# Designing a nanobody against a calcineurin-like phosphoesterase domain

An aspartate on a short loop stood out at this site, flanked by other acidic loops and a few hydrophobic side chains. It belonged to the target, a calcineurin-like phosphoesterase domain-containing protein from Actinomycetes. No experiments informed this work: all structures and binding effects were computational predictions.

Target sequence: MFVTAHLSDNHLDGGDRADERTARVMRYLEGLATPVDAILVTGDISDHGTVEEYRRAAELFKTETPLFTCPGNHDKRGPFREGLLGQAPDESPVNVAHTVGDVTFVMADSSIPGKPDGQFDDETMAWLDSVLADGDGPAFIAFHHPPVPLGLPLVDAMRQYGEDKLAEVLSRHPRVVALLCGHVHTAASTTFAGVPLRSAPSVGSSILFPWEENGLRHWSEGGPIDYDLPPSLLFHVLHDDGRLTTHQRVVP

Starting nanobody: EVQLVESGGGLVQPGGSLRLSCAASGFTFSFYSMAWFRQAPGKEREGVSGIRSFRGKTYYADSVKGRFTISSDNAKNTVYLQMNSLRPEDTAVYYCARITGKKLGELVEEDFDYWGKGTLVTVSS

Predicted starting complex, target first:
Amino acid sequence: MFVTAHLSDNHLDGGDRADERTARVMRYLEGLATPVDAILVTGDISDHGTVEEYRRAAELFKTETPLFTCPGNHDKRGPFREGLLGQAPDESPVNVAHTVGDVTFVMADSSIPGKPDGQFDDETMAWLDSVLADGDGPAFIAFHHPPVPLGLPLVDAMRQYGEDKLAEVLSRHPRVVALLCGHVHTAASTTFAGVPLRSAPSVGSSILFPWEENGLRHWSEGGPIDYDLPPSLLFHVLHDDGRLTTHQRVVP
Amino acid sequence: EVQLVESGGGLVQPGGSLRLSCAASGFTFSFYSMAWFRQAPGKEREGVSGIRSFRGKTYYADSVKGRFTISSDNAKNTVYLQMNSLRPEDTAVYYCARITGKKLGELVEEDFDYWGKGTLVTVSS
Repeated sequence: MFVTAHLSDNHLDGGDRADERTARVMRYLEGLATPVDAILVTGDISDHGTVEEYRRAAELFKTETPLFTCPGNHDKRGPFREGLLGQAPDESPVNVAHTVGDVTFVMADSSIPGKPDGQFDDETMAWLDSVLADGDGPAFIAFHHPPVPLGLPLVDAMRQYGEDKLAEVLSRHPRVVALLCGHVHTAASTTFAGVPLRSAPSVGSSILFPWEENGLRHWSEGGPIDYDLPPSLLFHVLHDDGRLTTHQRVVP
Repeated sequence: EVQLVESGGGLVQPGGSLRLSCAASGFTFSFYSMAWFRQAPGKEREGVSGIRSFRGKTYYADSVKGRFTISSDNAKNTVYLQMNSLRPEDTAVYYCARITGKKLGELVEEDFDYWGKGTLVTVSS
């Protein structure tokens, strides 16, 4: 079996709280009796998109395990490249494909600079199609913004739009095992275009559900966010027969 | 630590058969394509056959198609090369290798990151 750890939404902000929660999750992963095959971080790694926040992320994410990232709506492409990836600043979408053995991780940039919602532009859609055509092993597509509503109205307003084009790409590439997302700060399980979709819970904070107290609190009043629940992550287990099993782990 | 250990080489007459084995350890075997390469005396190392252990896709060099069969056993973390109708020109050291690249196709050495020590196959009267 092939095991992927999936975290999201660290929101590093120069303070101690987000750093400690991120360090706690990384220590948990370092302490595993058997290392996972890959680690994914699906965006909103920094809160303000500063190079200093990304340099801190690079320190915290230091590991011998393959670790792959994509940006979210709080991330900024230039500083993300400079501070996290050690690259020259650039404002084009941060799109990268990786392989671990026969498994492909397509880390795609769903961000729209300066906006809270997401989209894959035409360049990113063409790149997705090209990367997925270039190989035949199992593939994951990872990006920040889910392309469908998840029953979380205040966050769903900031989802990925243009989903019909993504559905068309998926119809051509049955090698895609799942869509792996962040953004919503809760573990969610659904389908999109016949493909499993899983959002990771947040390292930084947790969403309050609309049916809970304060679950509809407007963003101007702090939003439907709980800062006290412990961080958690997902484990995606790809079986030899091609089945995918997802587990959630709370890191107290 | 990744380890690849070949076995099953030896001396065989033309028209004979051998089965090579490659025992693998130290990685998630089912999700790494494996290949056999060979190097004859005085020649460059060349790709012979490859297999994706996950769902069994195979590749064969033209020179061995119809004579050699690659297979895997995920439960034993082992790749096999069944070599039939052996010819003197099949004489070589045979190496097992693990892929580092993205697709199984033309077997290019640069796409493989771990190699066994090799097993000698001699086809002679």

Residues were numbered sequentially along each chain, not by an antibody scheme. That aspartate, Asp102, met the nanobody's first two binding loops, CDR1 and CDR2, while lysines in CDR3 reached target Asp134. Each mutant was built from, and compared with, the best design so far, the incumbent.

1. Phe54Asp replaced a CDR2 ring that rested against target Pro138, Asp240 and Gly242. Predicted affinity fell sharply, and the starting design stayed. The mutant could not be placed reliably on the target, probably because it traded a broad nonpolar surface for a negative charge near target Asp240.

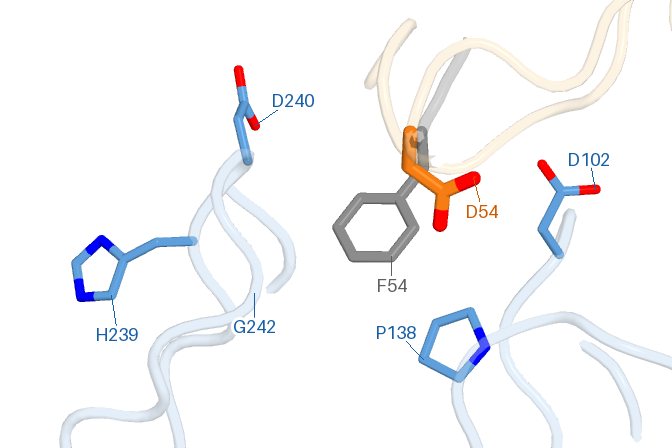
Phe54Asp overlaid on the earlier pose, with the old side chain gray, the new one orange, and target residues including Pro138, Asp240 and Gly242 blue. These views use one predicted model apiece and draw its polar contacts as dashes; a bond that most other predictions lack is treated as absent in the text.

2. Ile99Leu changed a CDR3 residue that only grazed target Asp102. The mutant was a better predicted binder and became the incumbent. Leu99 had no lasting contact with the target, but binder Phe31 now packed against target His239, and binder Lys103 against target Asp136. The benefit was presumably indirect, with the differently branched side chain letting the loops settle.

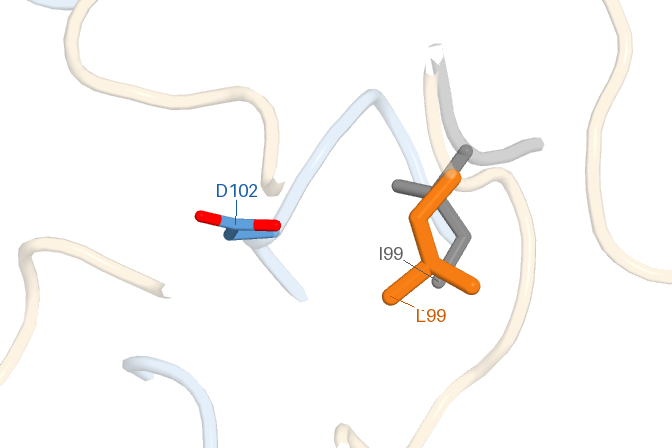
Ile99Leu beside target Asp102.

3. Phe31Leu/Lys57Arg altered CDR1 and CDR2. Phe31 lay against target Met1, Phe2, Leu238, His239 and Asp240, with a backbone hydrogen bond to Asp102, while Lys57 formed a salt bridge with target Asp136. The pair was expected to reduce affinity and was dropped. Leu31 kept the backbone bond but packed only against target Phe2, and Arg57 found no steady partner. The nanobody shifted, its Ser53 gaining hydrogen bonds to target Asp102 as its Thr28 and Ser30 lost theirs to target Asp37 and Asp240.

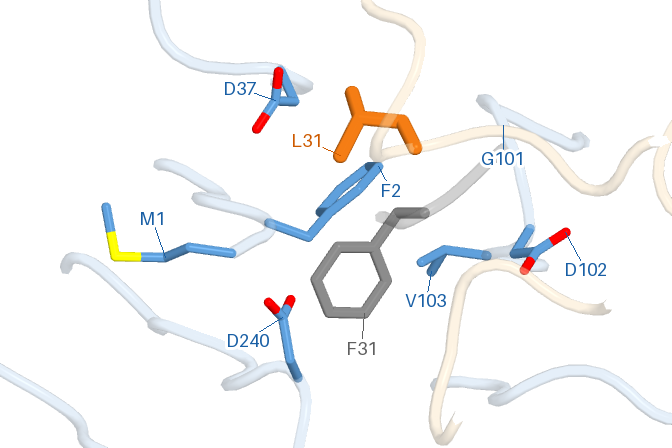
Phe31Leu from the double mutant, with target Met1, Phe2, Asp37 and Asp102.

4. Phe31Leu alone removed the same ring from the patch around target Phe2. This mutant was a poorer predicted binder than the incumbent. It showed the same reduced packing and rearranged hydrogen bonds, and binder Lys57 lost its salt bridge despite being unchanged. The leucine was therefore enough to cause a decline, probably because it could not cover the surface that a flat aromatic ring did.

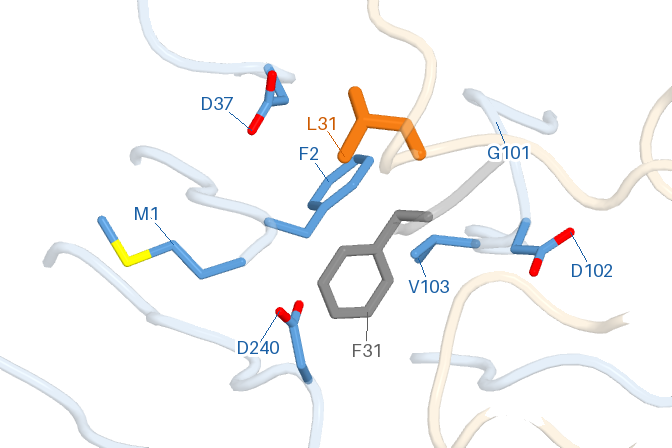
Phe31Leu alone, with target Met1, Phe2, Asp37 and Asp102.

5. Tyr32Ile/Lys102Gly replaced a CDR1 tyrosine lying against target Gly101 and a CDR3 lysine that had a salt bridge to target Asp134 and a backbone bond to Asp136. The combination was predicted to be neutral, so the incumbent stayed. Both new residues merely brushed the target, and binder Thr28, Ser30 and Lys57 lost polar contacts. Gains elsewhere may have compensated: binder Arg52 engaged target Asp136 more closely, and binder Phe54 reached target Leu238.

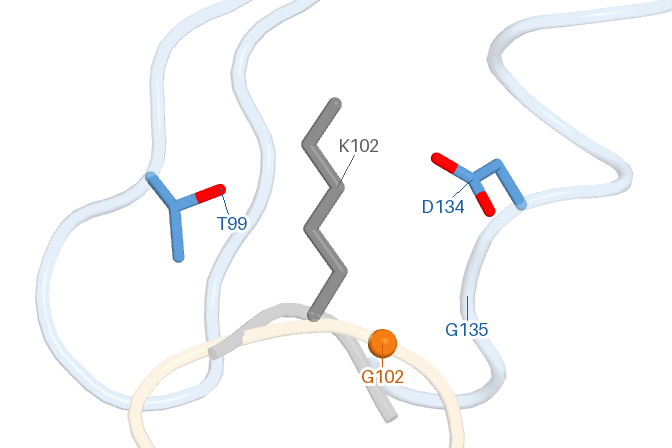
Lys102Gly with target Thr99, Asp134 and Gly135.

6. Arg55Gly/Gly105Ser changed a CDR2 arginine that hydrogen-bonded to the backbone of target Pro174 and a CDR3 glycine with no stable target contact. Predicted affinity rose, and both mutations joined Ile99Leu in the incumbent. In a shifted pose, Gly55 bonded backbone to backbone with target Asp240, and Ser105 bonded to target Asp136 through backbone and side chain. Binder Phe31 traded target Met1 for Asp37, binder Arg52 packed against target Asp136, and binder Ser53 bonded to target Asp102, while binder Thr28 and Ser30 let go. Glycine may have allowed a closer approach as serine supplied a hydroxyl for a carboxylate, but their contributions were not separated.

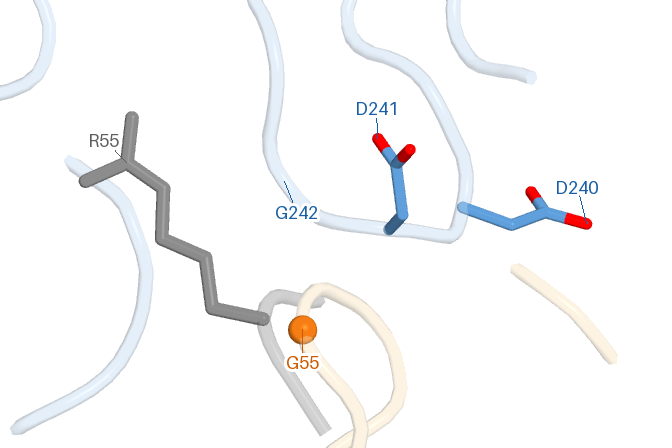
Arg55Gly near target Asp240, Asp241 and Gly242, with the old binder overlaid on the new pose.

7. Thr100Pro replaced a CDR3 threonine that hydrogen-bonded to the backbone of target Gly101. The mutant was expected to be a much weaker binder, and no dependable pose emerged. Proline lacks both a hydroxyl and a backbone amide hydrogen, so it probably removed that bond and may also have distorted the loop.

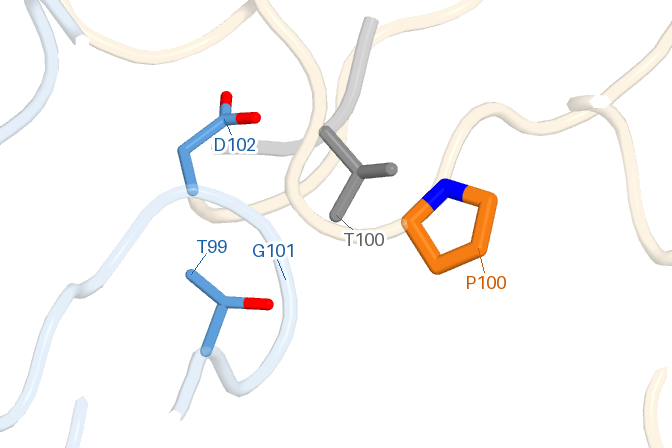
Thr100Pro with target Thr99, Gly101 and Asp102.

8. Gly55Arg/Thr100Asn changed the residues bonded to the backbones of target Asp240 and Gly101, respectively. Together they were predicted to be strongly deleterious. Arg55 only skimmed target Gly242, and Asn100 made no lasting contact. The nanobody slid toward its earlier arrangement, with its Thr28 and Ser30 bonded again and its Phe31 back on target Met1. Those recovered contacts apparently could not replace the lost ones.

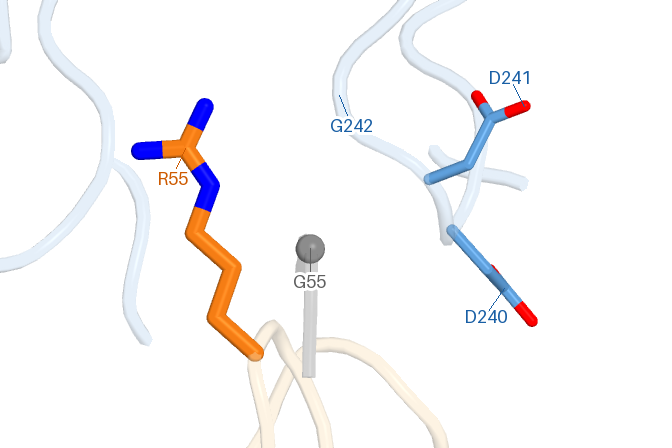
Gly55Arg with target Asp240, Asp241 and Gly242.

9. Leu104His altered a CDR3 residue whose backbone hydrogen-bonded to target Asp136. Predicted affinity fell steeply. His104 had no steady hold on the target, the earlier CDR1 contacts returned, and binder Phe54 left target Phe2. Since the original bond came from the backbone, leucine's side chain may have served to shape the loop, although the contacts did not establish this.

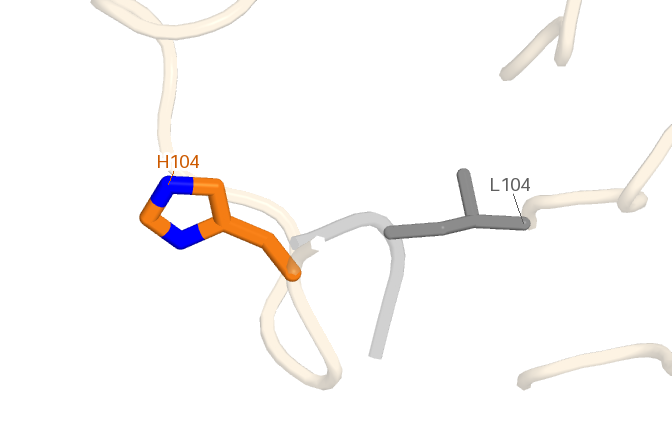
Leu104His with the old binder overlaid on the new pose and no target residue near enough to draw.

10. Tyr32Arg/Ser53Arg replaced the CDR1 ring against target Gly101 and the CDR2 serine bonded to target Asp102. The result was a far poorer predicted binder with no trustworthy placement. Positive charges might seem suited to an acidic site, but these long side chains may have crowded the target loop. Either mutation could have been responsible.

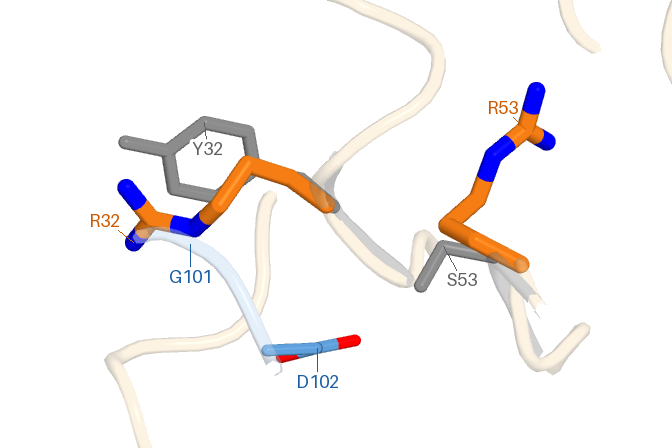
Tyr32Arg/Ser53Arg overlaid on the earlier pose, with target Gly101 and Asp102.

11. Thr100Lys/Gly101Ser changed adjacent CDR3 residues. The threonine bonded to the target's own Gly101, and the binder's glycine lightly touched target Thr99, Gly101, Asp102, Asp134 and Gly135. The pair was expected to reduce affinity greatly. Neither new residue kept a stable contact, and the pose moved back toward the earlier CDR1 arrangement. This stretch probably had little room for larger side chains.

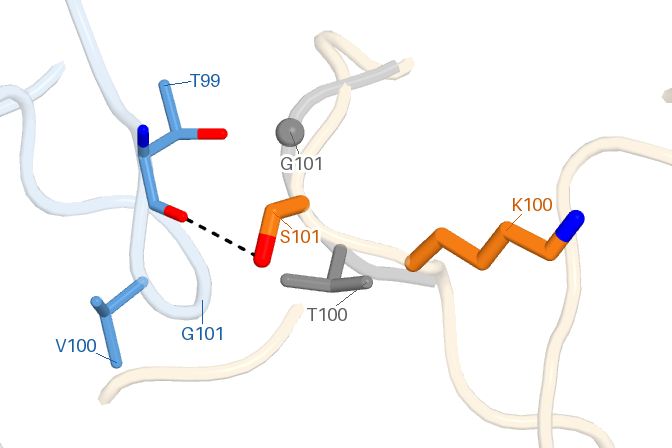
Thr100Lys/Gly101Ser near target Thr99, Val100 and Gly101, with the old binder overlaid on the new pose.

12. Thr100Phe/Ser105Gly replaced the CDR3 residues whose hydroxyls bonded to target Gly101 and Asp136. Predicted affinity fell a long way, and the complex could not be modelled with confidence. Loss of the hydroxyls, the bulk of the ring, or both could have explained it.

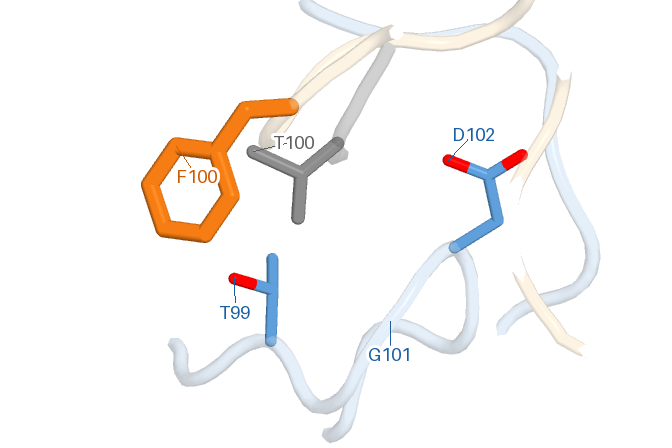
Thr100Phe overlaid on the earlier pose, with target Thr99, Gly101 and Asp102.

13. Ser33Asp changed a CDR1 serine that held target Asp102 through both backbone and side chain. It was predicted to be highly deleterious, leaving no credible pose. The likely cause was that a hydrogen-bond donor had become a carboxylate facing another carboxylate.

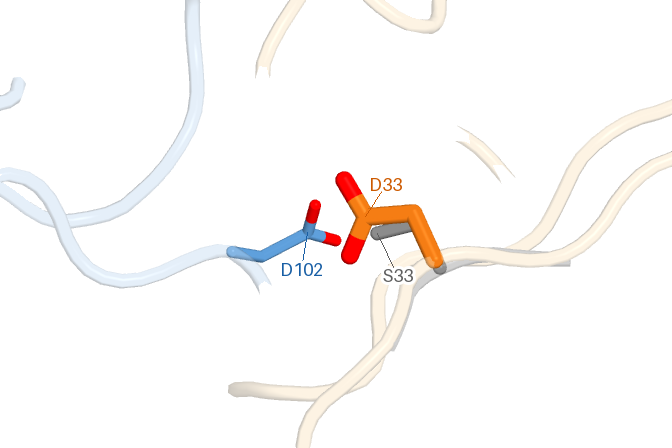
Ser33Asp overlaid on the earlier pose, beside target Asp102.

14. Phe31Met/Ser105Lys replaced the CDR1 ring lying against target Phe2 and Asp37 and the CDR3 serine bonded to target Asp136. The mutant was expected to be a weaker binder, though much of the interface survived. Met31 kept the ring's partners, and binder Phe54 gained target Met1, but Lys105 retained only the backbone bond and formed no salt bridge. The missing hydroxyl or methionine's greater flexibility may have accounted for the decline.

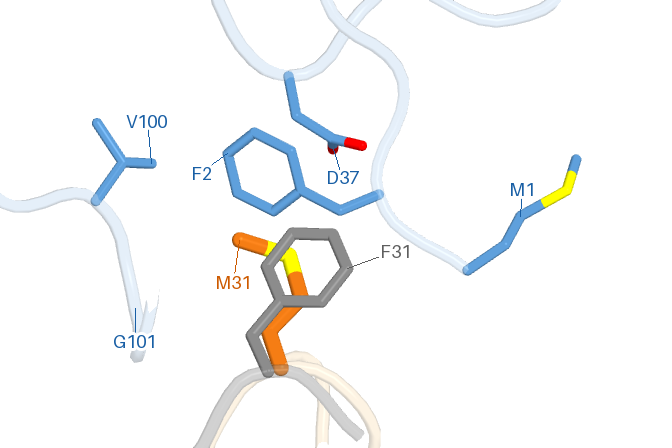
Phe31Met with target Met1, Phe2 and Asp37.

15. Arg52Lys/Gly55Glu altered CDR2, where Arg52 formed salt bridges with target Asp102 and Asp136 and lay against Asp136 and Gly137, and binder Gly55 bonded to target Asp240. This was a much poorer predicted binder. Lys52 preserved the salt bridges but lost target Gly137, while Glu55 lost the backbone bond. The pose shifted, taking binder Phe54 off target Phe2 and Val103. An added acid plausibly suited this surface badly, though the lysine may have contributed too.

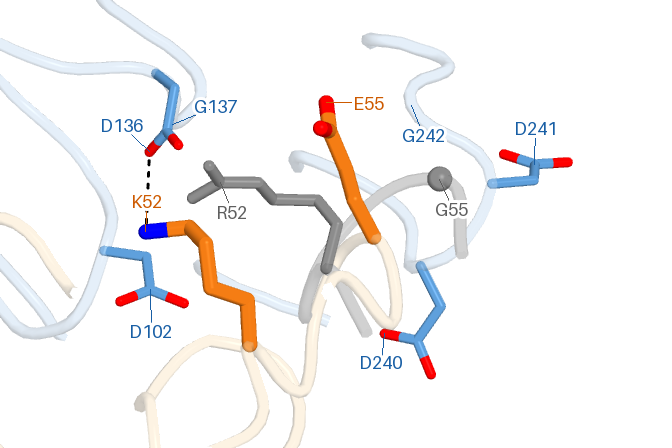
Arg52Lys/Gly55Glu with target Asp102, Asp136, Gly137 and Asp240.

16. Phe31Gly removed the CDR1 side chain that met target Phe2 and Asp37, at a position whose backbone bonded to target Asp102. Predicted affinity fell sharply, and no reliable pose remained. Glycine probably left the patch uncovered and loosened the loop.

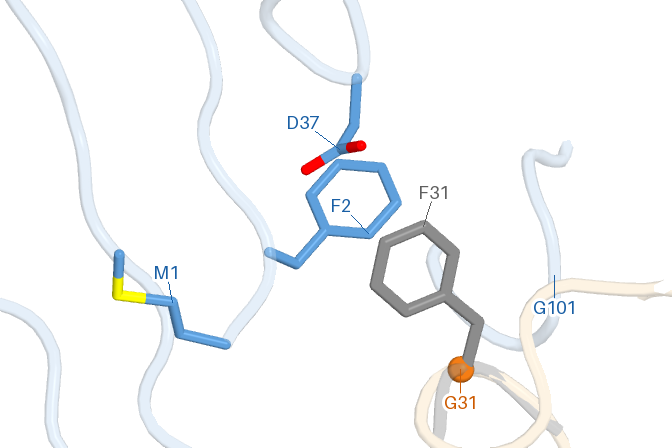
Phe31Gly overlaid on the earlier pose, with target Met1, Phe2, Asp37 and Gly101.

The best design overall was mutant 6, carrying Arg55Gly/Ile99Leu/Gly105Ser. It was a far better predicted binder than the starting nanobody, and its interface was modelled with confidence.

Final nanobody: EVQLVESGGGLVQPGGSLRLSCAASGFTFSFYSMAWFRQAPGKEREGVSGIRSFGGKTYYADSVKGRFTISSDNAKNTVYLQMNSLRPEDTAVYYCARLTGKKLSELVEEDFDYWGKGTLVTVSS

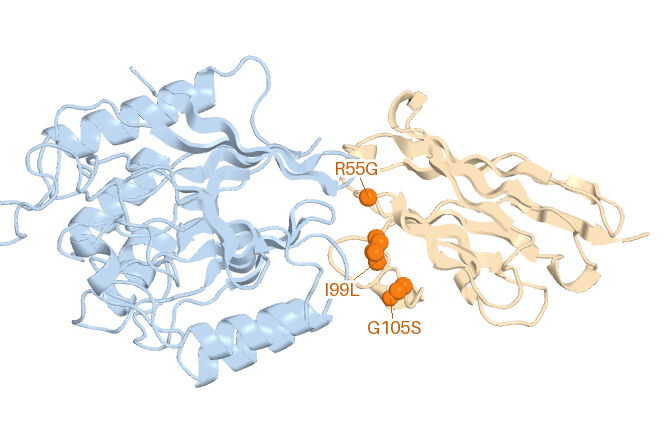
The final complex, with the target pale blue, the binder pale orange and the side chains that differ from the start as orange spheres.

The predictions favored aromatic rings at binder positions 31 and 54, covering the target's hydrophobic patch around Phe2, Val103, Pro138 and Leu238. Around the acidic loops they favored compact hydrogen-bond donors: binder Ser33 and Ser53 at target Asp102, binder Thr100 at the backbone of target Gly101, and binder Ser105 at target Asp136. Binder Arg52 bridged those aspartates, whereas the salt bridge from binder Lys102 appeared dispensable in the one combination tested. The preferred design also used the backbones of its Gly55 and Leu104 to reach target Asp240 and Asp136, with its Leu99 apparently helping indirectly.

The predictions argued against acids at binder positions 33 and 54, smaller nonaromatic residues at 31, proline at 100 and histidine at 104. Paired mutations also cautioned against long or bulky side chains at binder positions 53, 55 and 100. Acidic as this target was, its best predicted binder relied on well-placed rings, hydroxyls and backbone bonds, and needed no extra positive charge.